Biochemist: The target is YhjD, from Sporosarcina, or possibly one domain of it. Its sequence is: MPFLPNEALPYMENYIYLPMLLTILERDRSILEKIPFKLKDPYLYLVDETMNAITVDLQKTAEYLRQHHMKVIRRSTDELFTEYLFLHNGYEDTRRYLNVRLRNRTEELLHQYLRKLERQSF

The starting minibinder has 68 residues: VEELLEQFGMMLEWFREAAENPAFYARLAFGDDDDDEESVEEFLRTLGRLFRRFVRFFRRQLRRALAQ

Computed backbone of the complex, before any changes:
Amino acid sequence: MPFLPNEALPYMENYIYLPMLLTILERDRSILEKIPFKLKDPYLYLVDETMNAITVDLQKTAEYLRQHHMKVIRRSTDELFTEYLFLHNGYEDTRRYLNVRLRNRTEELLHQYLRKLERQSF
Amino acid sequence: VEELLEQFGMMLEWFREAAENPAFYARLAFGDDDDDEESVEEFLRTLGRLFRRFVRFFRRQLRRALAQ
């Protein structure tokens, strides 16, 4: 019986996804900075604000995991799957994710962040 | 303050895992064409820039906590 609160799984999964999304955006920012757009600074500003929002959420994720004594450990990987061990107060929950799903989830999350920023900034 | 230090420690664990497994993370984050030397080197450079951004973020949070 895995003992995870119903709300815990999104936080544990965000520990997987949010650093990956930040890594993608950091690379995209460095590429964008090199391209000679006439109006480059608004694009860089949008990326920076998006990364800031994600970083705040990652801090919240880390605090949730700390408060509940939870850990996420990458256990193994092959060409199709990556296995994660979710630890909580001595209980173990093992979950397998398709690698393509992990990649696609970061894009879905980016869309969500951009929509949030559009609403909050205006 | 102790909460911030523990949060920082958890993020350091992720950076350690990423630095020790750069081919996996480069393929996952940047694409799956191949895991050649150039892709791994680019991932590690990107990871370094991201680490510095995270350190700046943590310093700001620590400063705010100490000012209260």

Where does it sit?

Structural biologist: Its three helices lie against a mostly helical surface, bordered by strands, that mixes hydrophobic and charged side chains. All structures and binding effects here are computed, not measured.

Biochemist: Would you expect Met10→Gln/Phe43→Trp, in binder helices 1 and 3, to help engagement?

Structural biologist: No, it should hinder it greatly. Gln10 keeps a backbone hydrogen bond to target Tyr15 but loses methionine's packing against Ala62, Leu65 and Arg66, perhaps being too polar. Trp43 still meets target Thr23, while binder Phe30 loses it. Either mutation could be responsible.

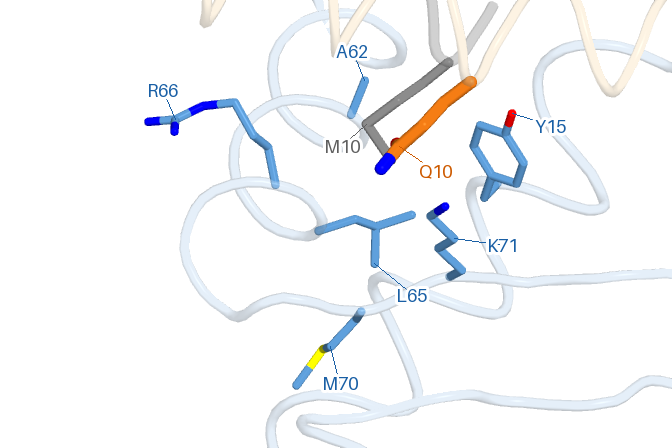
Met10→Gln near target Tyr15, Ala62, Leu65 and Arg66, with the old side chain gray, the new orange and the target blue. Here and below, any dashes link polar atoms that lie close in one sampled model; the text follows the consensus of the predictions, so the two can differ.

Biochemist: Does Gln7→Arg, in helix 1, strengthen or weaken the complex?

Structural biologist: It weakens the predicted complex. Glutamine hydrogen-bonds to target Gln59 and Glu63. Arginine trades the latter bond for a salt bridge, apparently a poor exchange.

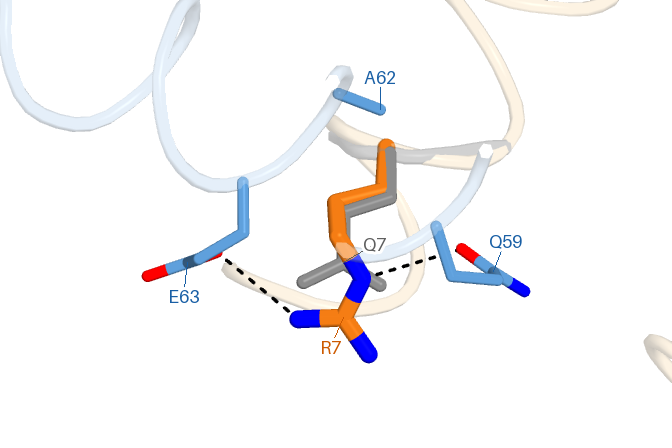
Gln7→Arg beside target Gln59, Ala62 and Glu63.

Biochemist: Does Arg53→Lys, in helix 3, bind more tightly or loosely than the parent sequence?

Structural biologist: Neither, as modelled. Lysine keeps the salt bridge to target Glu26, and losing Asp48 and Met51 seems to cost little.

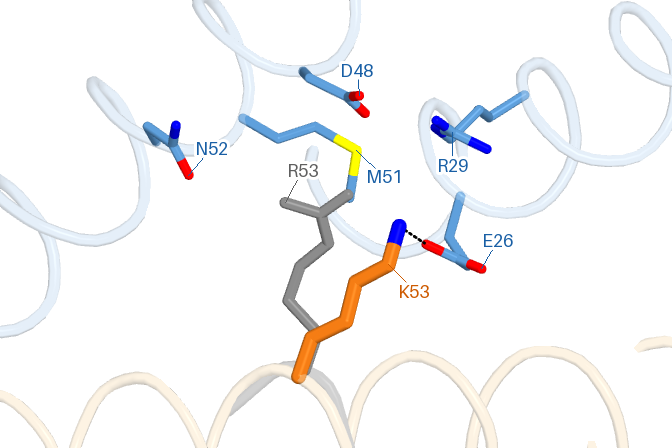
Arg53→Lys near target Glu26, Asp48 and Met51.

Biochemist: Would ordering Gln7→Lys give me a better binder?

Structural biologist: No, a worse one is predicted. Lysine only rests against target Glu63, losing both hydrogen bonds. A long, positive side chain seems ill-suited here, despite the neighboring acid.

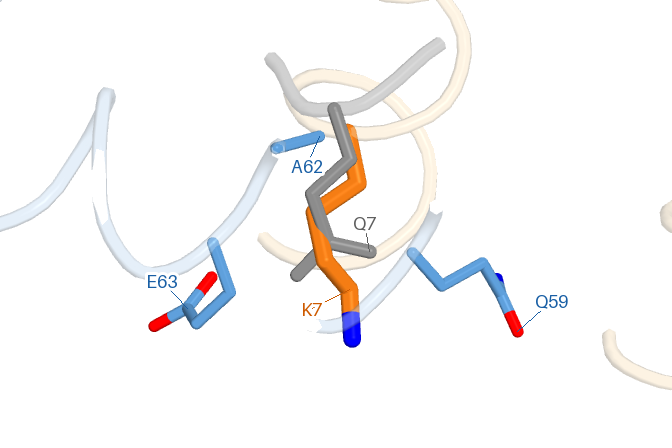
Gln7→Lys beside target Gln59, Ala62 and Glu63.

Biochemist: What does Leu4→Phe/Phe43→Tyr, in helices 1 and 3, do to the complex?

Structural biologist: It weakens it sharply in the prediction. Position 4 still grazes target Gln59 and position 43 still meets Thr23. Binder Leu28 loses target Arg103, but the contacts hardly explain such a drop.

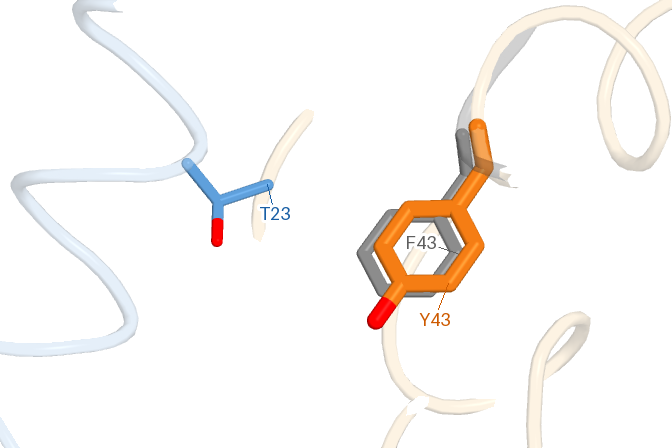
Phe43→Tyr beside target Thr23.

Biochemist: Would you expect Ala29→Lys/Phe30→Gln, in helix 2, to help?

Structural biologist: No, it should hinder binding badly, and the binder sits differently. Ala29 loses target Ile24, and Phe30 loses Thr23 and Arg27. Lysine only skims the target, and glutamine finds no stable partner, suggesting this patch needs nonpolar groups.

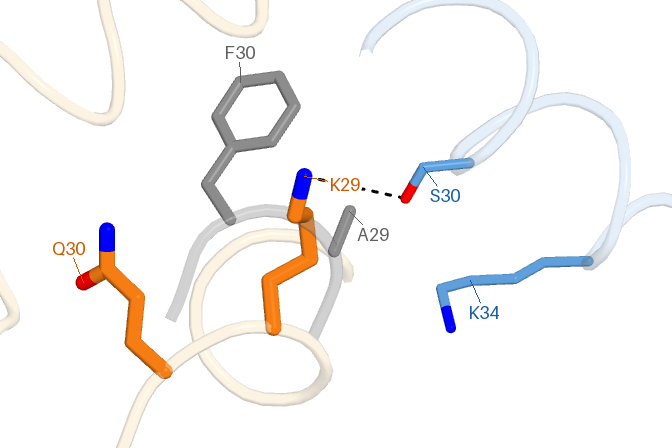
Ala29→Lys/Phe30→Gln with target Ser30 and Lys34, the parent overlaid on the variant's pose.

Biochemist: Does Arg49→His, in helix 3, strengthen or weaken the complex?

Structural biologist: Neither, by prediction. Histidine still touches target Glu26. Arginine's salt bridge to it and hydrogen bond to Ser30 appear dispensable, perhaps because water competes for such partners.

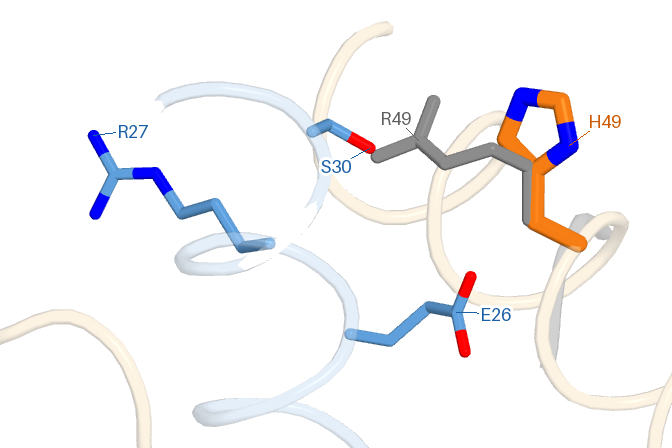
Arg49→His near target Glu26 and Ser30.

Biochemist: Is binding tighter or looser with Glu42→Lys/Phe57→Leu, both in helix 3?

Structural biologist: Looser, as computed. Position 42 swaps a salt bridge with target Arg27 for a like charge. The smaller Leu57 loses phenylalanine's packing on target Thr55, Val56 and Gln59. Both could contribute.

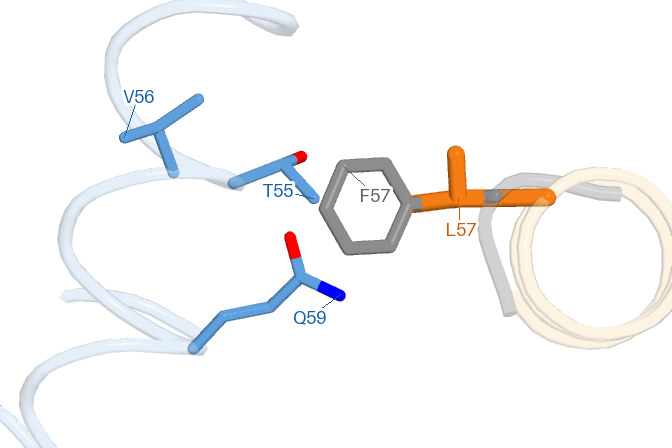
Phe57→Leu beside target Thr55, Val56 and Gln59.

Biochemist: Would ordering Glu3→Ala/Arg49→Leu, in helices 1 and 3, get me a better binder?

Structural biologist: No, an equivalent one is expected. Ala3 only brushes target Arg66, where glutamate packs. Leu49, like histidine, keeps contact with target Glu26 without the polar bonds.

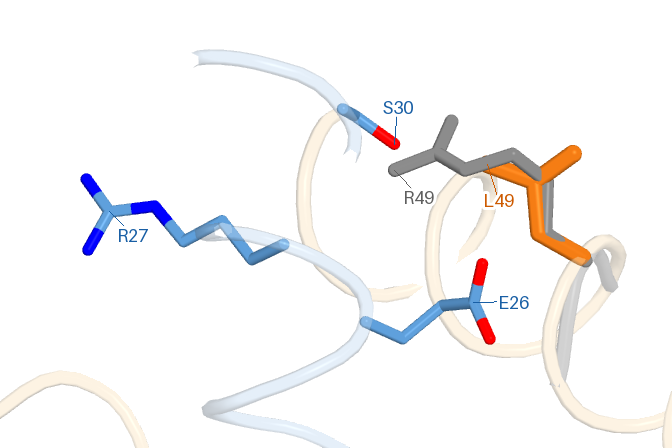
Arg49→Leu near target Glu26 and Ser30.

Biochemist: What does Phe24→Asp, in helix 2, do to the complex?

Structural biologist: It strengthens the predicted complex and joins the parent sequence. The ring lies against target Arg74, Thr77 and Thr82, on the strands. Aspartate loses Thr82 but adds a salt bridge to Arg74, which plausibly explains the gain. Nearby, binder Tyr25 reaches that arginine and binder Arg27 meets target Asp78 and Glu79, though binder Leu28 loses some packing.

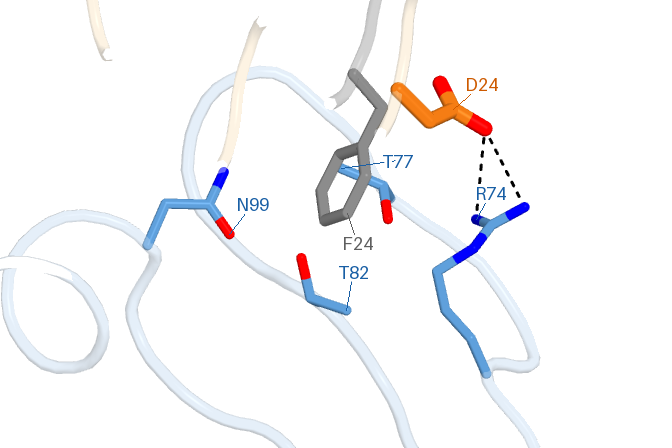
Phe24→Asp beside target Arg74, Thr77 and Thr82.

Biochemist: On that new parent, would you expect Gln7→Leu/Leu50→Glu, in helices 1 and 3, to help?

Structural biologist: No, predicted engagement seems unaffected. Leu7 exchanges hydrogen bonds for packing on target Leu58 and Gln59. Glu50 keeps target Leu22 and hydrogen-bonds to Thr23, while binder Met10 shifts its contacts. Gains and losses may cancel.

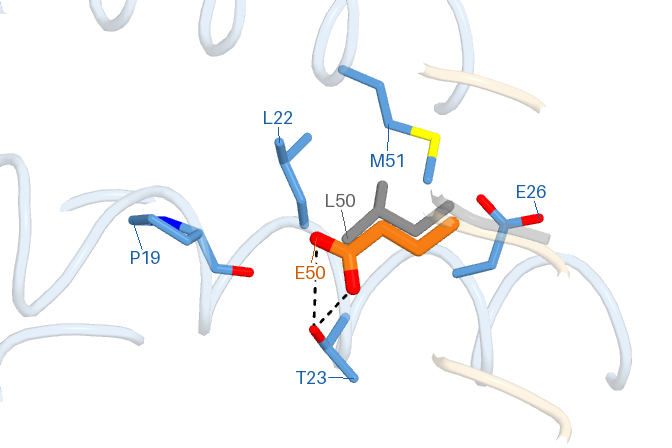
Leu50→Glu near target Leu22 and Thr23.

Biochemist: Does Gln61→Lys, late in helix 3, strengthen or weaken the complex?

Structural biologist: Neither, in the model. The hydrogen bond to target Gln59 disappears, so it probably contributes little.

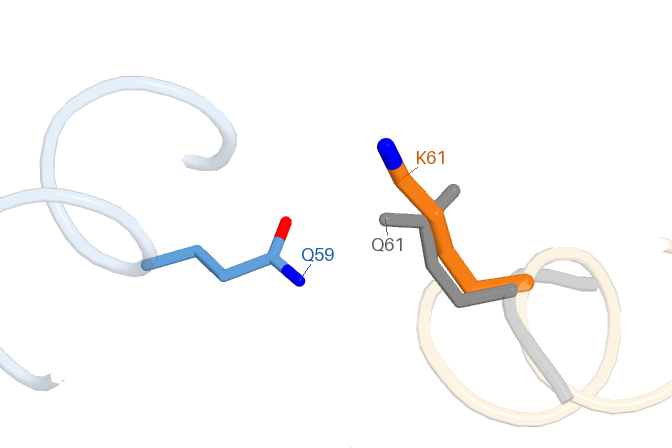
Gln61→Lys beside target Gln59.

Biochemist: Does Glu17→Met, in helix 1, bind more tightly or loosely?

Structural biologist: More loosely, by prediction. Neutral methionine cannot keep the salt bridge to target Arg74, and binder Asn21 loses its hydrogen bond there too. That arginine seems to reward negative partners.

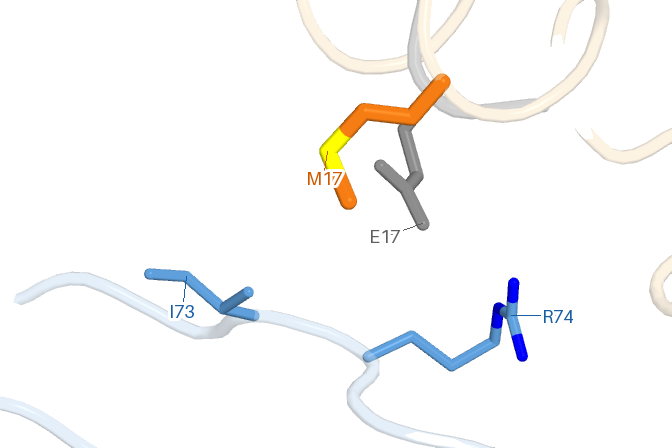
Glu17→Met near target Ile73 and Arg74.

Biochemist: Would ordering Leu28→Arg, in helix 2, give me a better binder?

Structural biologist: No, a far worse one is predicted, in a different pose. Leucine nestles against target Thr77, Thr82 and Asn99, whereas arginine merely grazes Lys34. Its length and charge probably cannot fit the original spot.

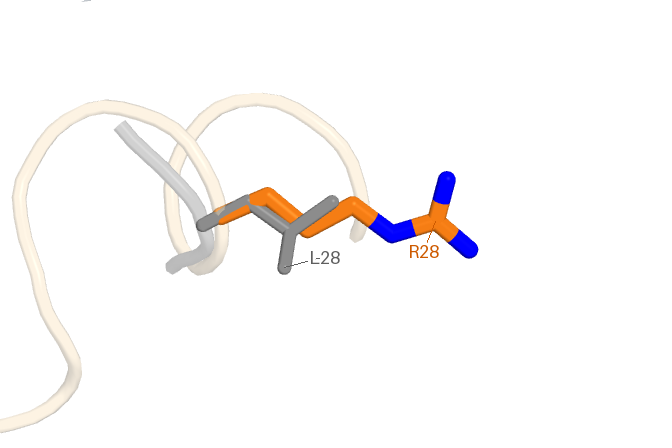
Leu28→Arg, with the parent overlaid on the variant's pose.

Biochemist: What does Glu3→Pro do to the complex?

Structural biologist: Nothing notable is predicted. Both residues only skim target Glu63 and Arg66, and a helix's first turn often tolerates proline.

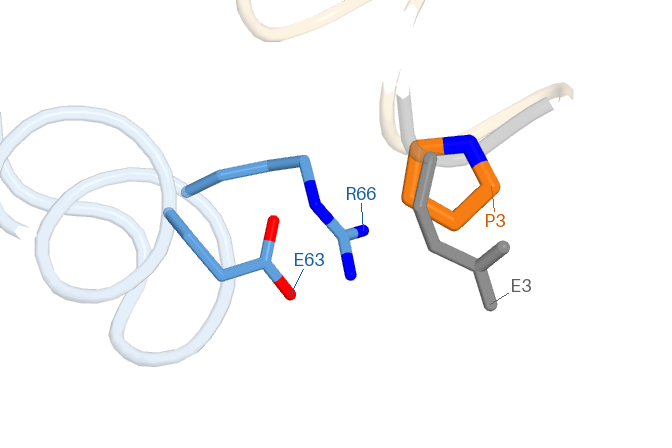
Glu3→Pro near target Glu63 and Arg66.

Biochemist: Would you expect Glu17→Arg/Phe30→Leu, in helices 1 and 2, to help?

Structural biologist: No, it should hinder engagement severely, and the binder's placement becomes uncertain. Arg17 might repel target Arg74, glutamate's partner, and leucine might cover target Thr23 and Arg27 less well than the ring. Neither explanation is isolated.

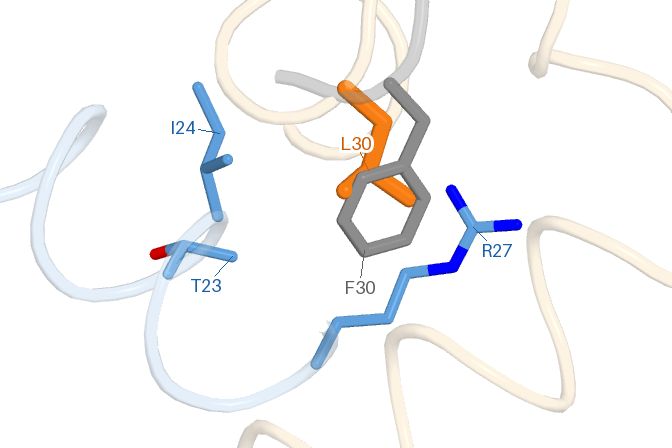
Phe30→Leu with target Thr23, Ile24 and Arg27, the variant overlaid on the parent's pose.

Biochemist: Does Thr46→Ala, in helix 3, strengthen or weaken the complex?

Structural biologist: Neither, as computed. Alanine keeps target Arg27 but loses Thr23 and Glu26, so threonine's extra reach seems unnecessary.

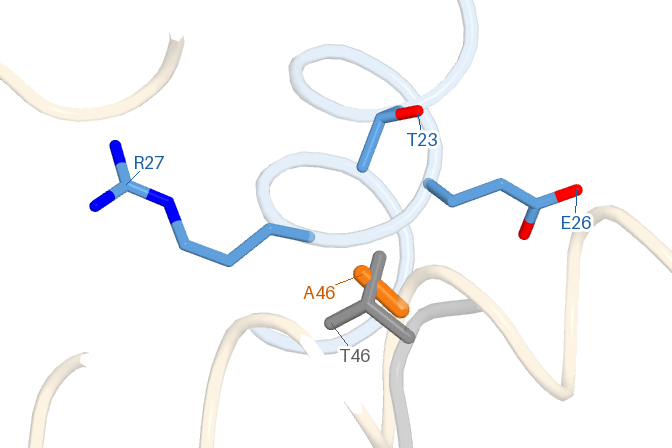
Thr46→Ala near target Thr23, Glu26 and Arg27.

Biochemist: Is binding tighter or looser with Met11→Ile/Ala29→Ile, in helices 1 and 2?

Structural biologist: Tighter, by prediction, and both mutations are kept. Ile11 retains target Leu58 and trades Gln59 for Ala62. Ala29 meets only target Thr23 in this parent, while isoleucine also reaches Met20 and Ile24. Fuller hydrophobic packing may explain the gain, though this step cannot divide the credit.

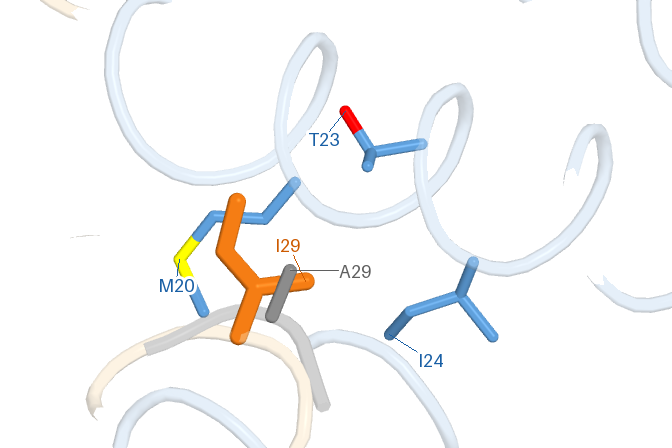
Ala29→Ile beside target Met20, Thr23 and Ile24.

Biochemist: Which design comes out best overall?

Structural biologist: The one with Met11→Ile/Phe24→Asp/Ala29→Ile. It is predicted to bind far better than the start, with a confidently modelled interface: VEELLEQFGMILEWFREAAENPADYARLIFGDDDDDEESVEEFLRTLGRLFRRFVRFFRRQLRRALAQ

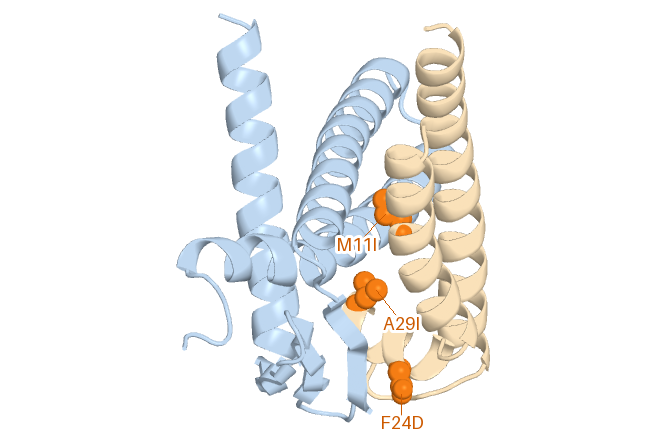
The final complex, with the target pale blue, the binder pale orange and the mutated side chains as orange spheres.

Biochemist: What does this target want from a binder?

Structural biologist: The predictions favor acids at binder positions 17 and 24 around target Arg74, leucine at 28, and glutamine over arginine or lysine at 7. They also favor hydrophobic packing: Ile29 and Phe30 around target Thr23, and Met10 and Ile11 around Ala62. That evidence comes from paired mutations, as does the case for keeping binder Glu42, Phe43 and Phe57.

Binder positions 3, 46, 49, 53 and 61 tolerate the substitutions tried. The predictions argue against removing the acid at 17, putting positive charge at 7 or 28, or making 29 and 30 polar together.